# Mutating a nanobody against a DUF2141 domain-containing protein

Target, a DUF2141 domain-containing protein from the Bacteroidota/Chlorobiota group: MKRQFLSILFLLFFVGVFSQTHSLTLEIKGCDNSGGNLMIAGFKGAKDFNKKENSAFNKSEKVENSTLKLSFHNIEEGDYAIAIYHDQNLDNKLNLNQIGIPIEGFGFSGNYSIFKRPKFKDCSFTIRNDTTIVINMHYLWN

Starting nanobody, numbered sequentially: EVQLVESGGGLVQAGGSLRLSCVASGINVEYRMMAWYRQPPGNERDWVATIIGDKTEYADSVKGRFTVSRDNAKNTLYLQMNSLEPEDTATYYCWDQGGDIWGQGTLVTVSS

In silico complex, binder last:
Amino acid sequence: MKRQFLSILFLLFFVGVFSQTHSLTLEIKGCDNSGGNLMIAGFKGAKDFNKKENSAFNKSEKVENSTLKLSFHNIEEGDYAIAIYHDQNLDNKLNLNQIGIPIEGFGFSGNYSIFKRPKFKDCSFTIRNDTTIVINMHYLWN
Amino acid sequence: EVQLVESGGGLVQAGGSLRLSCVASGINVEYRMMAWYRQPPGNERDWVATIIGDKTEYADSVKGRFTVSRDNAKNTLYLQMNSLEPEDTATYYCWDQGGDIWGQGTLVTVSS
């Protein structure tokens, strides 16, 4: 009886410690209103961000306005970086120019250079409470 | 499959010039943001220059000495390096932003 009581108390303590989560709101600005989808992914830590693998959260959002506002819920505390790509060429079967590459929009969180490969340290932000961040899209061929 | 292949590296005396090439396949360099990076021995990979459309940007350490350009007909990116200094010694890599793809690199050694 005493061992089972201690085990139950220990498990309840661990569950309580690991359950803090928050909301993240993104304001995505400067979207090219030509249609298509934004592919949005958030990464916890540099390893996953640099490889663009094992996103902590992701969403595909149809572009209908130049500004999009969306939220993610139940996000664990930590350091994150966000990558956004605008897939403007939804009908990939078009053969308008098979060697022609569609103009792609992109955006990252934080304060990075649009002329360099983004690094986690330049794109990261910390979630410790309900957080709102702004991400500006860039279309470098417009 | 995207591939980038750098060439044109070698040994050159300080004050000399060298032109690097990056031949691309699987992409059209005309419509890509592409860059040159370099990795000095024992150091991290550093940004050198970026080209996108008609726009170019350079690291301060190479501005005025290096020129990035491309030949769309050959699907090739170039880095013209003039007034080379020993601190320019590095392995030079080209990078395609859209695919996040690197070439294998080409070694440049600048002797004093």

Every structure here, and every rise, fall or lack of change in binding, is a computational estimate rather than a measurement.

## Trial 1

Q: In the starting nanobody, our first baseline, E57 in CDR2 rests against target F115, and W95 in CDR3 against target K116 and R117. With E to K at position 57 and W to H at 95, is predicted binding tightened or loosened?

A: Greatly loosened, by the look of it. No reliable complex emerges. The charge reversal, the smaller ring or both could be responsible.

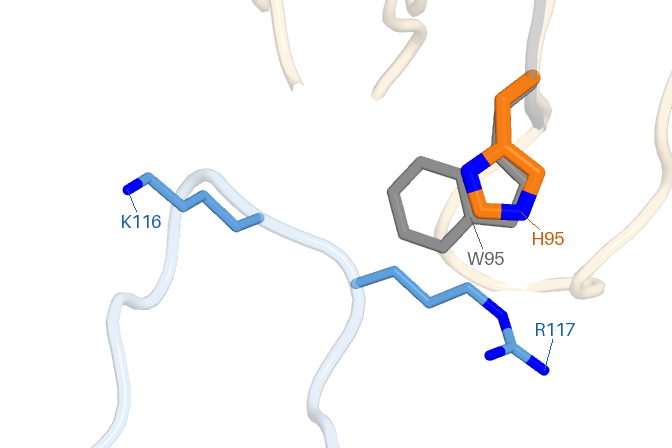
W to H at 95, overlaid on the baseline pose near K116 and R117, with the old side chain gray, the new orange and target residues blue. Dashes in these pictures mark polar contacts in a single prediction; the discussion ignores those that don't recur across predictions.

## Trial 2

Q: I52 in CDR2 sits against target L140 and W141. Should I to V at position 52 be considered a gain-of-binding mutation?

A: No, predicted binding is neutral, and the baseline stays. Valine keeps both contacts and adds target F115, so this greasy patch apparently accepts one carbon fewer.

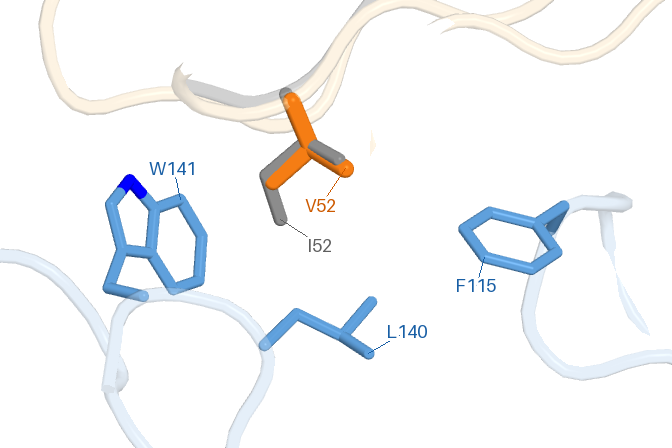
I to V at 52, beside target F115, L140 and W141.

## Trial 3

Q: Y31 in CDR1 grazes target G100 and W141, while I52 meets L140 and W141. Is weaker binding predicted with Y to M at position 31 and I to R at 52?

A: Yes, much weaker binding is predicted, with no trustworthy pose. A charged arginine plausibly suits that hydrophobic patch poorly, though the methionine may also contribute.

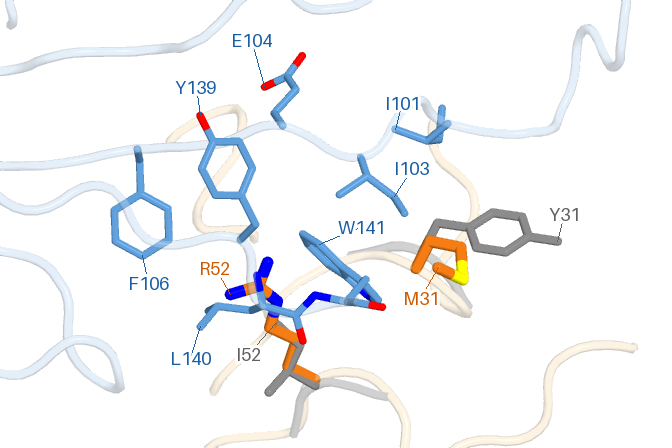
Y to M at 31 and I to R at 52, overlaid on the baseline pose near target F106, L140 and W141.

## Trial 4

Q: In CDR1, E30 brushes target W141, and M33 lies against target F115 and L140. Would E to Q at position 30 with M to Q at 33 improve our hit?

A: No, it is a predicted setback. Q30 still brushes W141, while Q33 trades its packing for a hydrogen bond to the target's I114 backbone. That may be a poor exchange, but the mutations are not separated.

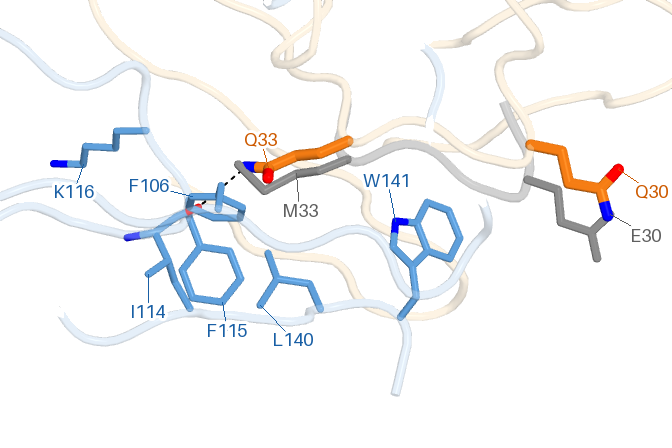
E to Q at 30 and M to Q at 33, near target I114, F115, L140 and W141.

## Trial 5

Q: The nanobody's W95 leans on target K116 and R117. With W to A at position 95, is modelled binding tightened or loosened?

A: Sharply loosened, it appears, leaving no dependable pose. Tryptophan offers a broad face to these long, positively charged side chains, which alanine, like histidine in trial 1, probably cannot match.

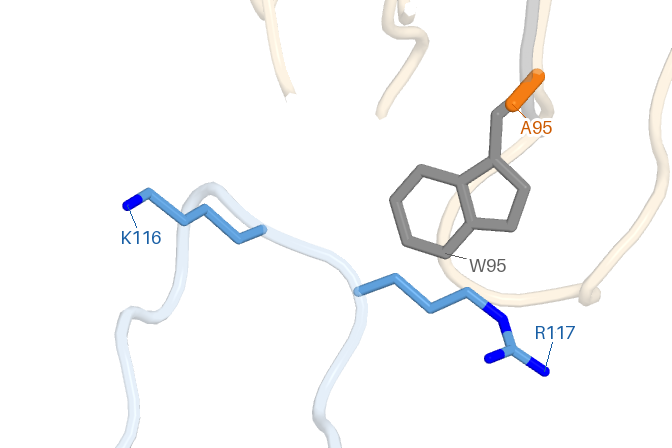
W to A at 95, overlaid on the baseline pose beside target K116 and R117.

## Trial 6

Q: The nanobody's Y31 only skims target G100 and W141. Should Y to I at position 31 count as a gain of binding?

A: No, computed binding is about level, so tyrosine stays. Isoleucine still skims W141, and in this pose there seems little contact to lose.

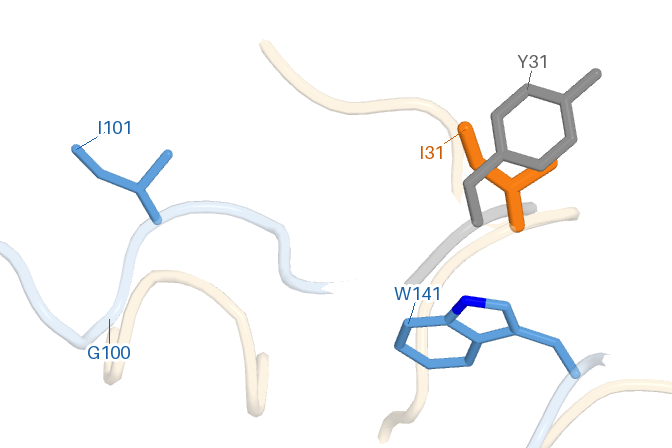
Y to I at 31, near target G100, I101 and W141.

## Trial 7

Q: N28 in CDR1 has no lasting contact with the target. Is weaker binding expected with N to I at position 28?

A: No, comparable binding is expected, and the baseline holds. Isoleucine finds no steady partner either, so its hydrophobic surface presumably goes unused.

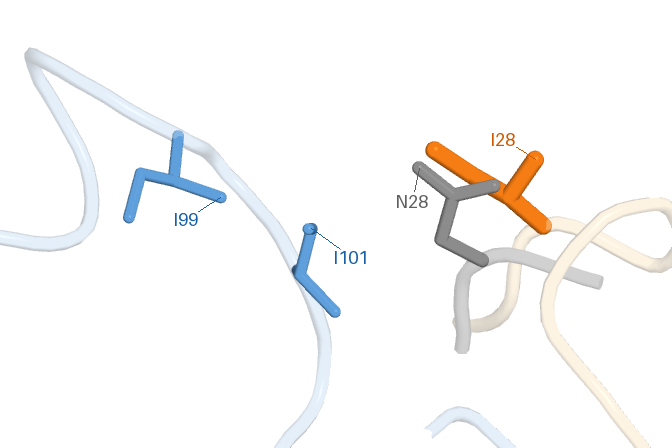
N to I at 28, with target I99 and I101.

## Trial 8

Q: The nanobody's M33 contacts target F115 and L140, and D100 in CDR3 forms a salt bridge with target R117. Would M to L at position 33 with D to N at 100 improve our hit?

A: No, a major setback is predicted, without a credible complex. Asparagine lacks the charge for a salt bridge, and branched leucine may fit less well than flexible methionine. Either could explain it.

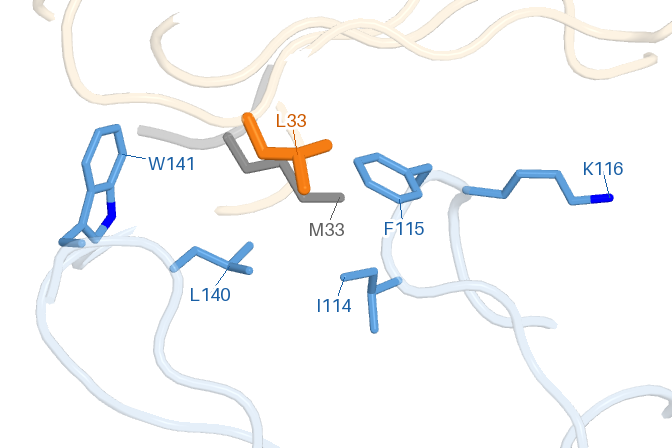
M to L at 33, near target F115, L140 and W141.

## Trial 9

Q: Q97 in CDR3 just reaches target F106. With Q to F at position 97, is predicted binding tightened or loosened?

A: Tightened, by the look of it, and this becomes the baseline. F97 settles against target F106 and F108, two aromatic strand residues that likely prefer a ring to a polar amide.

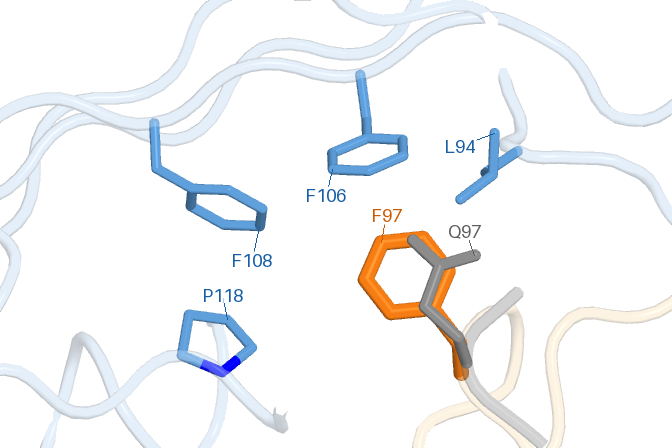
Q to F at 97, beside target F106 and F108.

## Trial 10

Q: The nanobody's F97 now engages target F106 and F108. Should F to L at position 97 be considered a gain-of-binding mutation?

A: No, it is predicted to lose a great deal of binding. Leucine keeps F106 but drops F108. Being hydrophobic seems insufficient here without the ring's reach and flat shape.

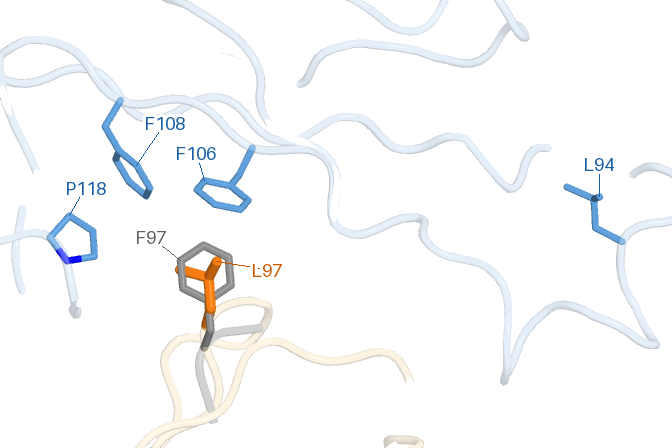
F to L at 97, beside target F106 and F108.

## Trial 11

Q: I27 in CDR1 grazes target N97, and G98 in CDR3 grazes target L94 and L96. Is weaker binding predicted with I to V at position 27 and G to R at 98?

A: No, similar binding is predicted, and neither mutation is kept. V27 has no steady contact, while R98 forms a salt bridge with target E104. Competition from water may limit what that bridge is worth.

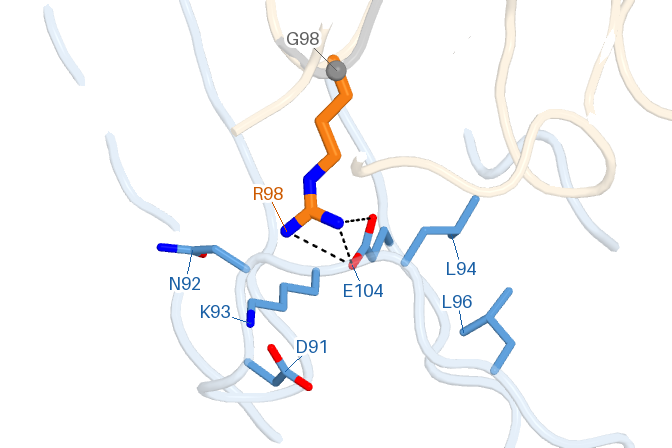
G to R at 98, near target L94, L96 and E104.

## Trial 12

Q: T50 in CDR2 packs against target F115 and hydrogen-bonds to its backbone, while D100 pairs with target R117. Would T to I at position 50 with D to N at 100 improve our hit?

A: No, the prediction is a severe setback, with no convincing pose. Isoleucine removes a hydroxyl and asparagine a charge. Sharing a mutation with trial 8 casts suspicion on position 100, but it has not been changed alone.

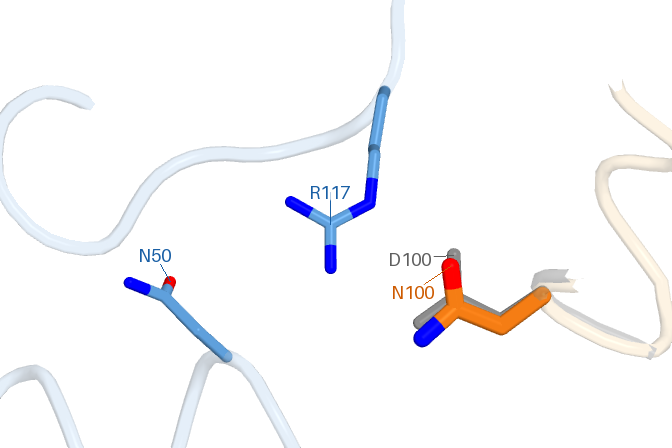
D to N at 100, overlaid on the baseline pose near target N50 and R117.

## Trial 13

Q: In the current baseline, the nanobody's Y31 rests on target I99 and G100. With Y to F at position 31, is modelled binding tightened or loosened?

A: Much loosened, it seems. The pose shifts, F31 lies against target W141, and the nanobody's I52 loses that contact. Isoleucine, which also lacks a hydroxyl, was tolerated on the earlier baseline, so the rearrangement may matter more than the hydroxyl itself.

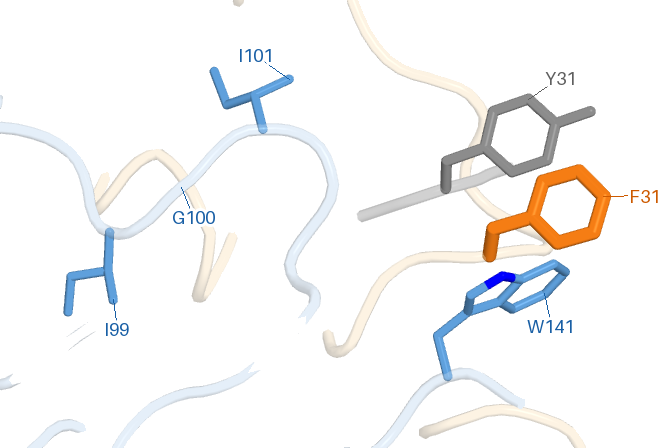
Y to F at 31, near target I99, G100 and W141.

## Trial 14

Q: The baseline's I52 packs against target L140 and W141. Should I to T at position 52 count as a gain of binding?

A: No, predicted binding is neutral, and isoleucine stays. The pose moves, and the more polar threonine only brushes target F115 and L140. The contacts do not explain why this costs so little.

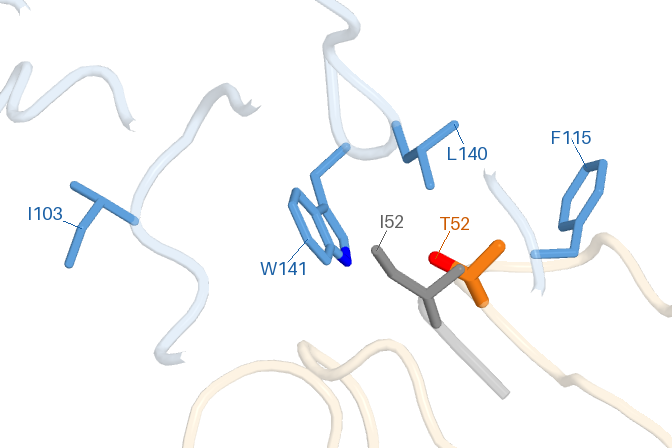
I to T at 52, near target F115, L140 and W141.

## Trial 15

Q: The nanobody's I52 meets target L140 and W141, and G98 lightly touches target L94 and L96. Is weaker binding expected with I to V at position 52 and G to S at 98?

A: No, better binding is expected, and both mutations are kept. V52 contacts target F115, L140 and W141, while S98 has no steady partner. The nanobody's Y31 gains a backbone hydrogen bond with W141, M33 reaches W141, and F97 reaches target Y85. The interface may be seating more snugly, but neither mutation can be credited individually: valine alone was neutral on the earlier baseline, and serine is untested alone.

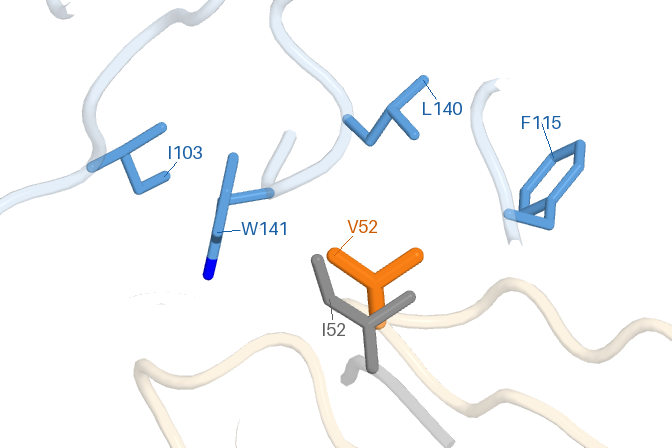
I to V at 52, beside target F115, L140 and W141.

## The best design

The best design carries I to V at position 52, Q to F at 97 and G to S at 98: EVQLVESGGGLVQAGGSLRLSCVASGINVEYRMMAWYRQPPGNERDWVATIVGDKTEYADSVKGRFTVSRDNAKNTLYLQMNSLEPEDTATYYCWDFSGDIWGQGTLVTVSS

It is predicted to bind better than the start, with moderate confidence in the modelled interface.

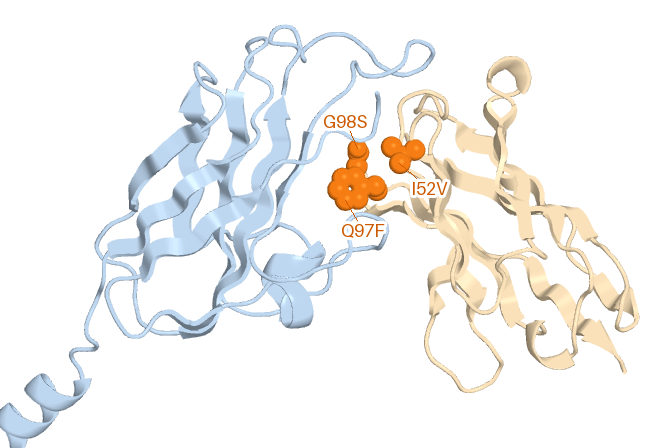
The final complex, with the target pale blue, the nanobody pale orange and side chains that differ from the start as orange spheres.

## What this target wants

The predictions most clearly favor two aromatic residues in CDR3: W95 against target K116 and R117, and F97 against target Y85, F106, F108 and W141. They also favor hydrophobic M33 and V52 over the target's F115 and W141 patch, although position 52 tolerates isoleucine or threonine.

The modelled polar anchors are the nanobody's D100 salt bridge to R117, and hydrogen bonds from Y37, T50 and K55 to the target backbone at R117, F115 and L140. None is tested alone. Framework W47 and W102 add packing against target K116 and R117.

The predictions argue against shrinking W95, leucine at 97, and phenylalanine at 31 alongside F97. More tentatively, since these come in pairs, they disfavor arginine at 52, glutamine at 33, and losing T50's hydroxyl or D100's charge.